Target, the flagellar protein FliT from Variovorax (possibly one domain of it): MNEEDEMARGSEVLHCYSRLAQYASSMAALAVARDWGRLPELELNCAVMIERLKGLPAPETLPEQLRDEARVLIQRIRADQETVVQLVRPQLQSLLSNMGTLNAQKNLSDAYGGTH

Starting antibody Fv, with heavy (H:) and light (L:) chains each numbered sequentially: VH: EVQLQQSGPELVQPGASVKISCKTSGYTFTSNDIHWVKQSHGKSLEWIGGIYLVFDYISYKQSFKDKATLTVDKSSSTAYMELNSLTSEDSAVYYCATWMFAYWGQGTLVTVSA VL: DILLTQSPAILSVSPGERVSFSCRASQSVDDYLHWFQQRINGSPRLLIEYATVSLSGIPSRFSGSGSGTDFTLTINSVESEDIADYYCQQLNKAPFTFGSGTKLEIK

Structure prediction before any mutation:
Amino acid sequence: MNEEDEMARGSEVLHCYSRLAQYASSMAALAVARDWGRLPELELNCAVMIERLKGLPAPETLPEQLRDEARVLIQRIRADQETVVQLVRPQLQSLLSNMGTLNAQKNLSDAYGGTH
Amino acid sequence: EVQLQQSGPELVQPGASVKISCKTSGYTFTSNDIHWVKQSHGKSLEWIGGIYLVFDYISYKQSFKDKATLTVDKSSSTAYMELNSLTSEDSAVYYCATWMFAYWGQGTLVTVSA
Amino acid sequence: DILLTQSPAILSVSPGERVSFSCRASQSVDDYLHWFQQRINGSPRLLIEYATVSLSGIPSRFSGSGSGTDFTLTINSVESEDIADYYCQQLNKAPFTFGSGTKLEIK
Repeated sequence: MNEEDEMARGSEVLHCYSRLAQYASSMAALAVARDWGRLPELELNCAVMIERLKGLPAPETLPEQLRDEARVLIQRIRADQETVVQLVRPQLQSLLSNMGTLNAQKNLSDAYGGTH
Repeated sequence: EVQLQQSGPELVQPGASVKISCKTSGYTFTSNDIHWVKQSHGKSLEWIGGIYLVFDYISYKQSFKDKATLTVDKSSSTAYMELNSLTSEDSAVYYCATWMFAYWGQGTLVTVSA
Repeated sequence: DILLTQSPAILSVSPGERVSFSCRASQSVDDYLHWFQQRINGSPRLLIEYATVSLSGIPSRFSGSGSGTDFTLTINSVESEDIADYYCQQLNKAPFTFGSGTKLEIK
């Protein structure tokens, strides 16, 4: 592509990480509030942004300032995802021990099985 | 909270120049893009150009290369667009936008009087 | 330049109806398509990015679909506050062009 398009794609990297950080923070807040039913939508949005990032310029081609900001966002994303996993895993285990009729295992597993 | 505050309306004569400001806050100005968009009355939006600050790169739509000049002041987190040699066809609302068009200023009305 | 054709120019519907806005690109823009709402005297407001992803705070009645050249914005139950002009924009290839817009009117 031409140089203008390359600049746009490079600028988009920080945009995508910022969205992921926003989604991860929202997912952590929902997990704390025990609002399990709303987590799948945010996980789908995360998947879209992760797929977008795969098509964007490689990190080593980006200016250090942008890489440093992305690194901070990635650290926040990982911390919030760990919070979600820690809060949801016990609830999934409790639900599985008490249930024989709902697709709760599938819904919770699908919500977290796509985490990169 | 990302905010873009543009300078107020301009009433100018043909042949003059105008410089519109766009002061930003709530994000890291130097790590992002800033774009300018024209909207003539009753018409669609038209991209003028943009600055990708992290790359020190400025892009213009070809039709605006001789009309618009985009600059920034990093110390005040403010972007500027200067329009030169104004004609009635330049009468429009001009917007700044950042974060790949996710956030917009309130617009600046430029009226070029005959 | 990539042309974006929006149709129809005007949609006139009753409250509670489902409406769809069409945007067609002259060549593929993959999923690099954004949808904007602009109320009278307002700035454009980003509703949907990357064809399908709703921004935080956008009512759930708004959704986007499509890829490549054919894109749709849908409001599944129109409310009076939805009276506005709606624009699509492609960001795949500079210059980043906008569609001509569709005006939504409520009967």

All structures and binding effects here are computed by a model, and none is an experimental measurement.

## Trial 1

What does H:F55→Y, in CDR-H2, do to the starting design, our first reference?

Prediction: Computed binding goes down. H:F55 rests against the target's M7, G10 and P63 (target residues carry no prefix). Tyrosine loses G10, and its hydroxyl finds no partner, suggesting that this nonpolar patch prefers a plain ring. A new hydrogen bond from H:Y103 to R19 does not compensate.

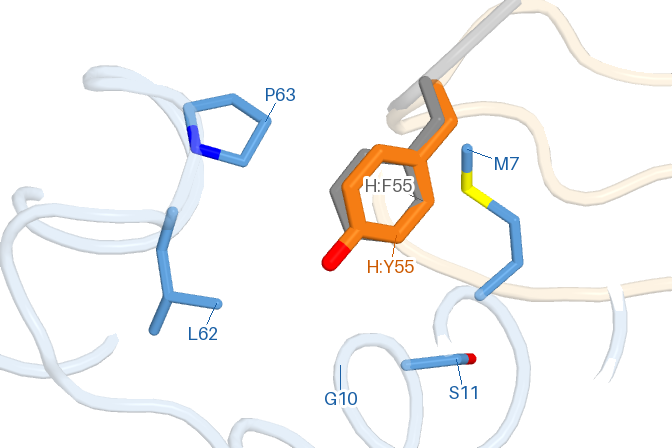
H:F55→Y near target M7, G10 and P63, with the old side chain gray, the new one orange and target residues blue. Each close-up shows one of several predicted models, with close polar atoms joined by dashes; a bond that most other predictions lack is treated as absent in the text.

## Trial 2

How do H:Y57→V and L:L91→F, in CDR-H2 and CDR-L3, fare together?

Prediction: The pair is predicted to bind worse. H:Y57 spans E3, E4 and M7, whereas the shorter valine reaches only M7. L:F91 keeps the backbone hydrogen bond to R9 and adds contact with E12. The lost tyrosine surface may be responsible, but neither edit is tested alone.

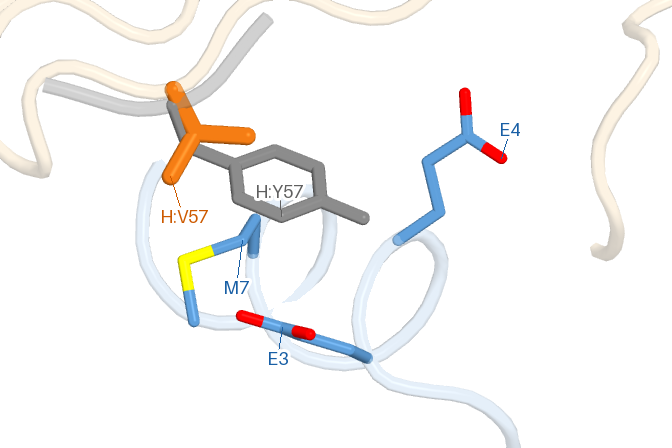
H:Y57→V with target E3, E4 and M7.

## Trial 3

What follows from the framework edit L:E49→R?

Prediction: The variant is far less likely to bind, by the model. L:E49 forms a salt bridge with R19, hydrogen-bonds to H15 and touches M49. With arginine, the model cannot place the antibody reliably. Facing R19 with another positive charge probably turns attraction into repulsion.

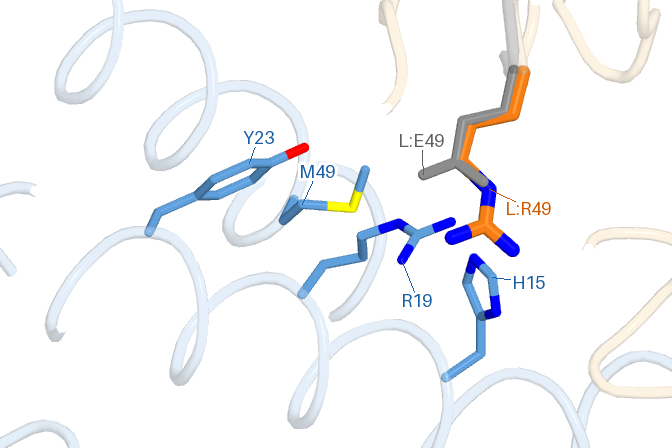
L:E49→R overlaid on the reference's pose, with target H15, R19, Y23 and M49.

## Trial 4

What is the joint effect of H:T30→S in CDR-H1 and H:W99→D in CDR-H3?

Prediction: Computed binding goes up, and both edits enter the reference. Tryptophan lies against H15 and S18; aspartate instead hydrogen-bonds to H15 and forms a salt bridge with R19, while neighboring H:M100 gains contact with H15. H:S30 loses threonine's hydrogen bond to Q65, and other heavy-chain contacts with Q65, E69 and P63 disappear. Charge pairing plausibly outweighs these losses, though the edits' contributions are not separated.

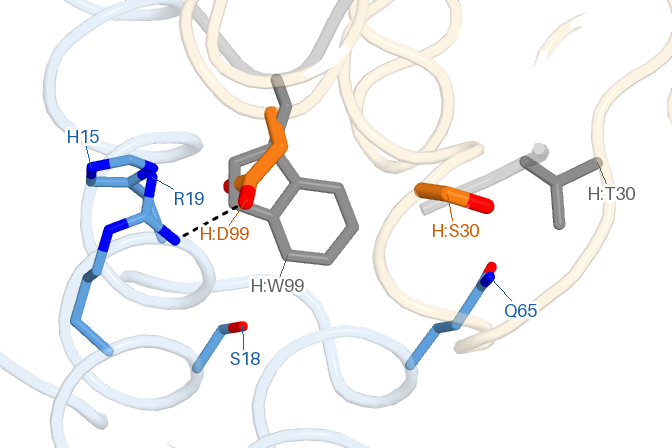
H:W99→D and H:T30→S with target H15, S18, R19 and Q65.

## Trial 5

How does H:D99→Q compare with this reference?

Prediction: It is expected to hurt. Neutral glutamine gives up the salt bridge to R19 and bonds to H15 only through the backbone, and H:M100 loses H15. CDR-H1 regains contacts with Q65 and E69, to no net benefit. This supports the inference that negative charge suits position H:99.

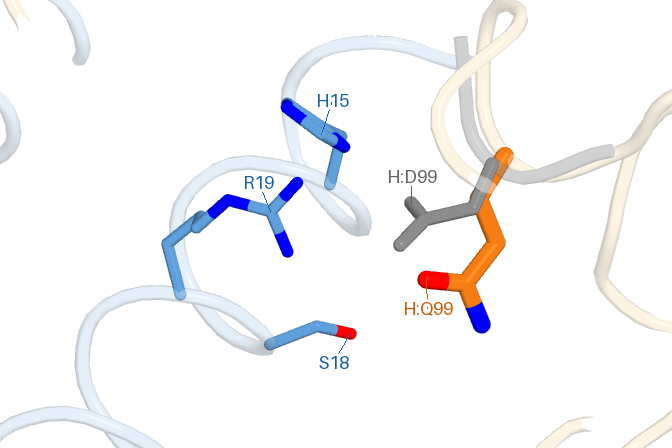
H:D99→Q with target H15, S18 and R19.

## Trial 6

What happens with L:Y50→N, in CDR-L2?

Prediction: It is predicted to destabilize the complex severely. L:Y50 hydrogen-bonds to E12 and nestles among E12, H15, M49 and R52. Asparagine yields no dependable binding arrangement, perhaps because a small polar side chain cannot fill that space.

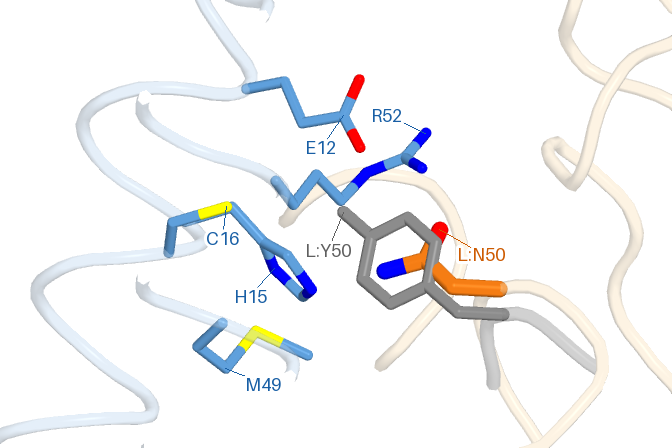
L:Y50→N with target E12, H15, M49 and R52.

## Trial 7

What about L:Y50→L at the same position?

Prediction: Computed binding is about level, so tyrosine stays. Leucine touches only R52, giving up the other contacts and the hydrogen bond to E12. That bond therefore looks dispensable. The contrast with asparagine suggests that hydrophobic bulk matters, although the contacts do not explain why so much can be lost.

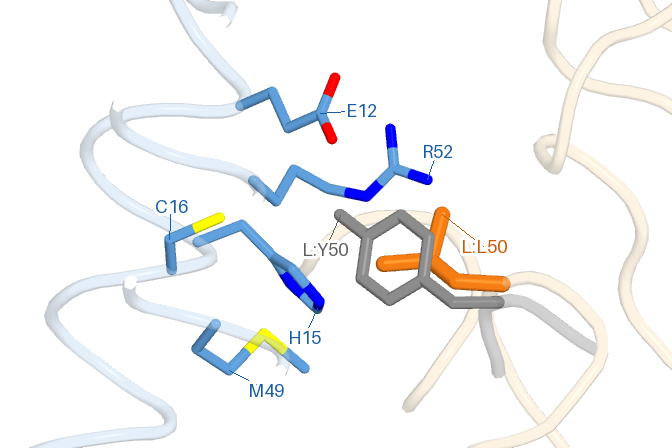
L:Y50→L with target E12, H15, M49 and R52.

## Trial 8

How does the complex respond to L:Y32→E, in CDR-L1?

Prediction: The variant is predicted to bind much worse. L:Y32 both presses against and hydrogen-bonds to R9, E12 and R52. With glutamate, the antibody docks differently, and L:E32 pairs with R34 instead. The ring's surface is probably missed, and an acid may be unwelcome beside E12 despite the nearby arginines.

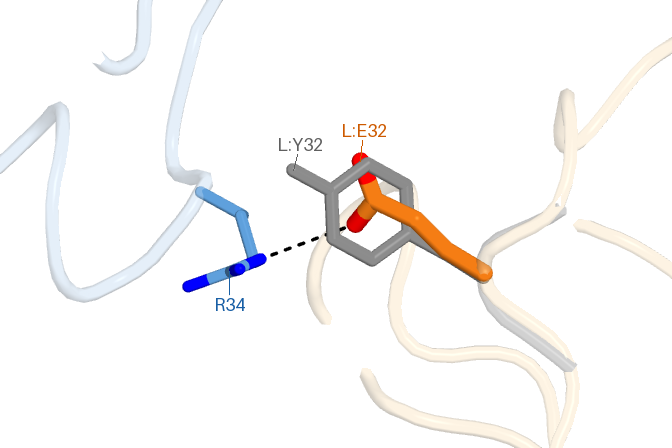
L:Y32→E, with the reference superimposed and target R34 drawn.

## Trial 9

What comes of combining L:D31→Y, in CDR-L1, with L:Y50→T?

Prediction: Computed binding goes down sharply. L:D31's salt bridge to R52 vanishes, and the new tyrosine finds no lasting partner. L:T50 replaces its predecessor's broad contacts with a hydrogen bond to R52. L:Y32 also loses its hydrogen bonds, suggesting that these residues support one another, but the blame cannot be divided between the edits.

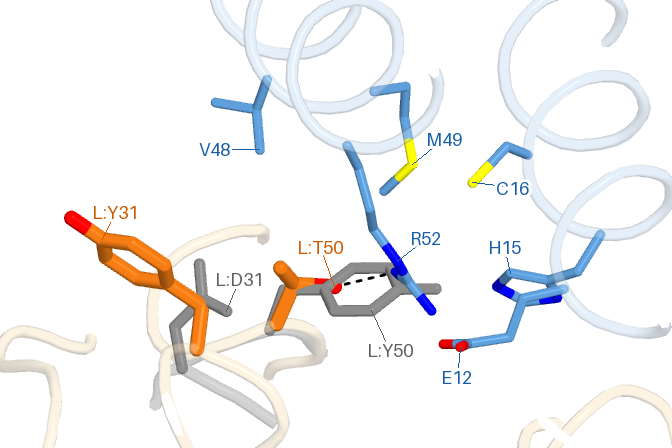
L:D31→Y and L:Y50→T with target E12, H15, M49 and R52.

## Trial 10

What does H:A102→S, in CDR-H3, change?

Prediction: It is predicted to stabilize the complex and joins the reference. Alanine only grazes R19, whereas serine hydrogen-bonds to it. The hydroxyl likely gives arginine an extra partner while adding little bulk.

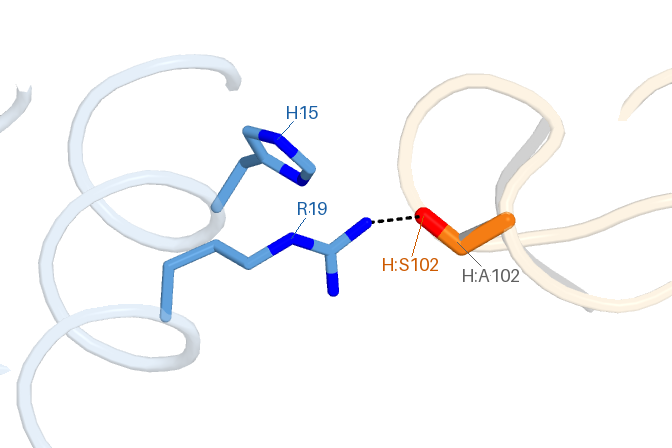
H:A102→S with target H15 and R19.

## Trial 11

How do H:S31→L and L:A94→S, in CDR-H1 and CDR-L3, perform as a pair?

Prediction: Computed binding hardly moves, and the reference stands. Neither residue at H:31 holds onto the target. L:A94 just brushes E4 and D5, while serine hydrogen-bonds to E4 and, through the backbone, to D5. L:V53 also picks up N45, yet these additions bring no clear gain.

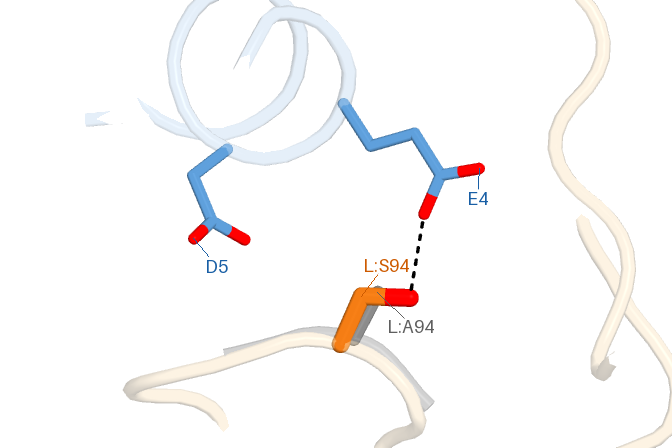
L:A94→S with target E4 and D5.

## Trial 12

What does L:A94→S do alone?

Prediction: The variant is about as likely to bind as the reference, by the model, and is not kept. The same hydrogen bonds to E4 and D5 replace alanine's light contact. Near the target's N-terminus, they may merely substitute for bonds to water.

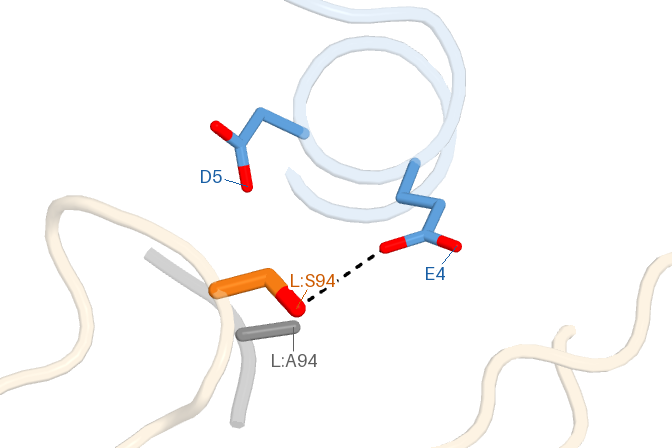
L:A94→S beside target E4 and D5.

## Trial 13

And H:S31→L alone?

Prediction: It is expected neither to help nor to hurt, so serine remains. Neither side chain makes persistent target contact, so leucine's extra nonpolar surface apparently goes unused.

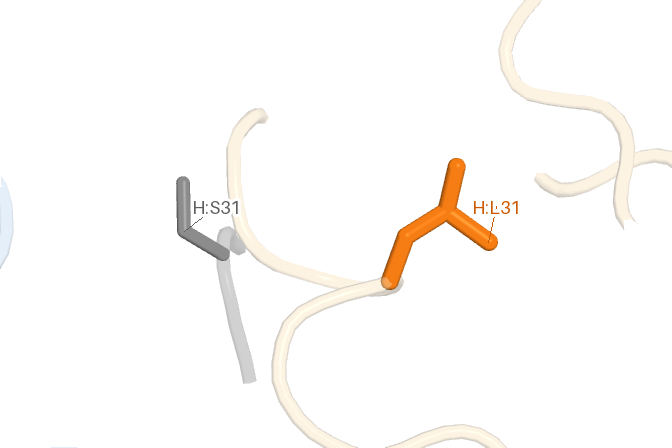
H:S31→L with the reference superimposed and no target residue near enough to draw.

## Trial 14

What results from H:M100→F in CDR-H3 with L:D30→S in CDR-L1?

Prediction: The pair is predicted to bind about as well as the reference, which is retained. Phenylalanine extends methionine's contacts with E12 and H15 to A8 and S11, while L:30 engages the target with neither residue. A ring seems to fit here, but wider contact brings no evident advantage.

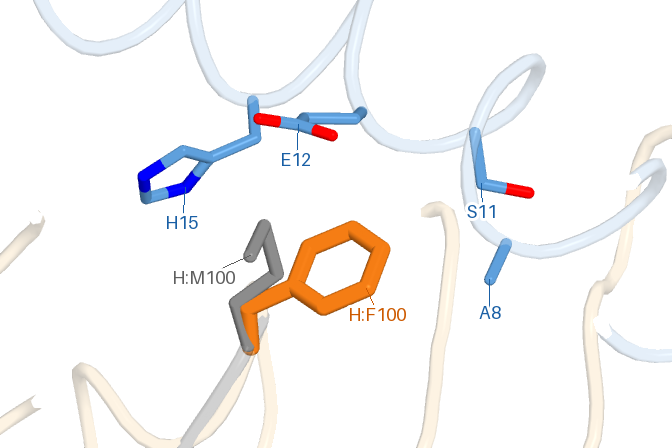
H:M100→F with target A8, S11, E12 and H15.

## Trial 15

How does L:D30→S fare alongside L:A94→S?

Prediction: Computed binding is essentially unchanged, and neither edit is kept. L:S94 again bonds to E4 and D5, which alanine only skims. L:30 still has no stable partner, so its charge seems to matter little.

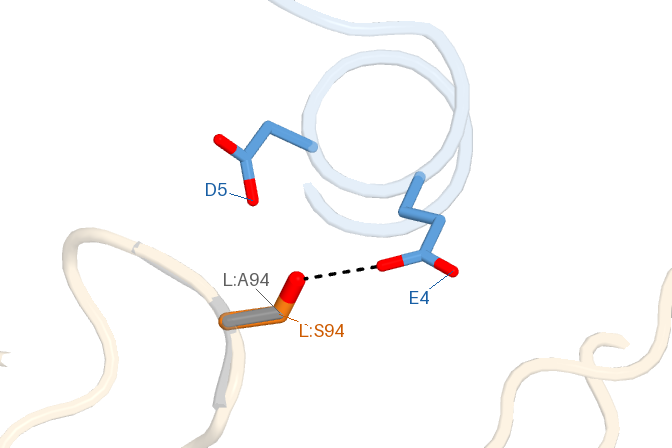
L:A94→S and the nearby target residues E4 and D5.

## The best design and what the target favors

The best design comes from trial 10, carries H:T30→S, H:W99→D and H:A102→S, and is predicted to bind far better than the start.

Its sequence: VH: EVQLQQSGPELVQPGASVKISCKTSGYTFSSNDIHWVKQSHGKSLEWIGGIYLVFDYISYKQSFKDKATLTVDKSSSTAYMELNSLTSEDSAVYYCATDMFSYWGQGTLVTVSA VL: DILLTQSPAILSVSPGERVSFSCRASQSVDDYLHWFQQRINGSPRLLIEYATVSLSGIPSRFSGSGSGTDFTLTINSVESEDIADYYCQQLNKAPFTFGSGTKLEIK

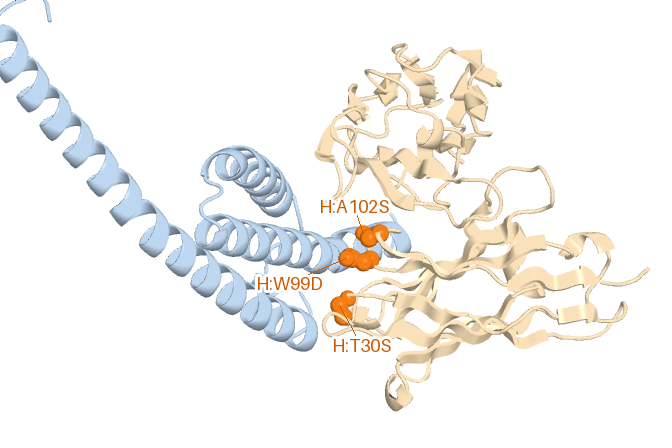
The final complex, with the target pale blue, the binder pale orange and side chains that differ from the start as orange spheres.

The predictions favor acids and hydrogen-bond partners around the target's H15 and R19. In the confidently modelled final interface, L:E49 bonds to both, H:S102 to R19 and H:D99 to H15, though the latter's earlier salt bridge to R19 is absent.

Around R9, E12, M49 and R52, they favor tyrosine at L:32 and a bulky, largely nonpolar side chain at L:50, either tyrosine or leucine, with L:D31 left to pair with R52. Around M7, they favor keeping the aromatic H:F55 and H:Y57.

They argue against positive charge at L:49, an acid at L:32, small polar residues at L:50, glutamine in place of H:D99 and a hydroxyl on H:F55. The edits tried at H:31, H:100, L:30 and L:94 offer little predicted gain, even when they add contacts.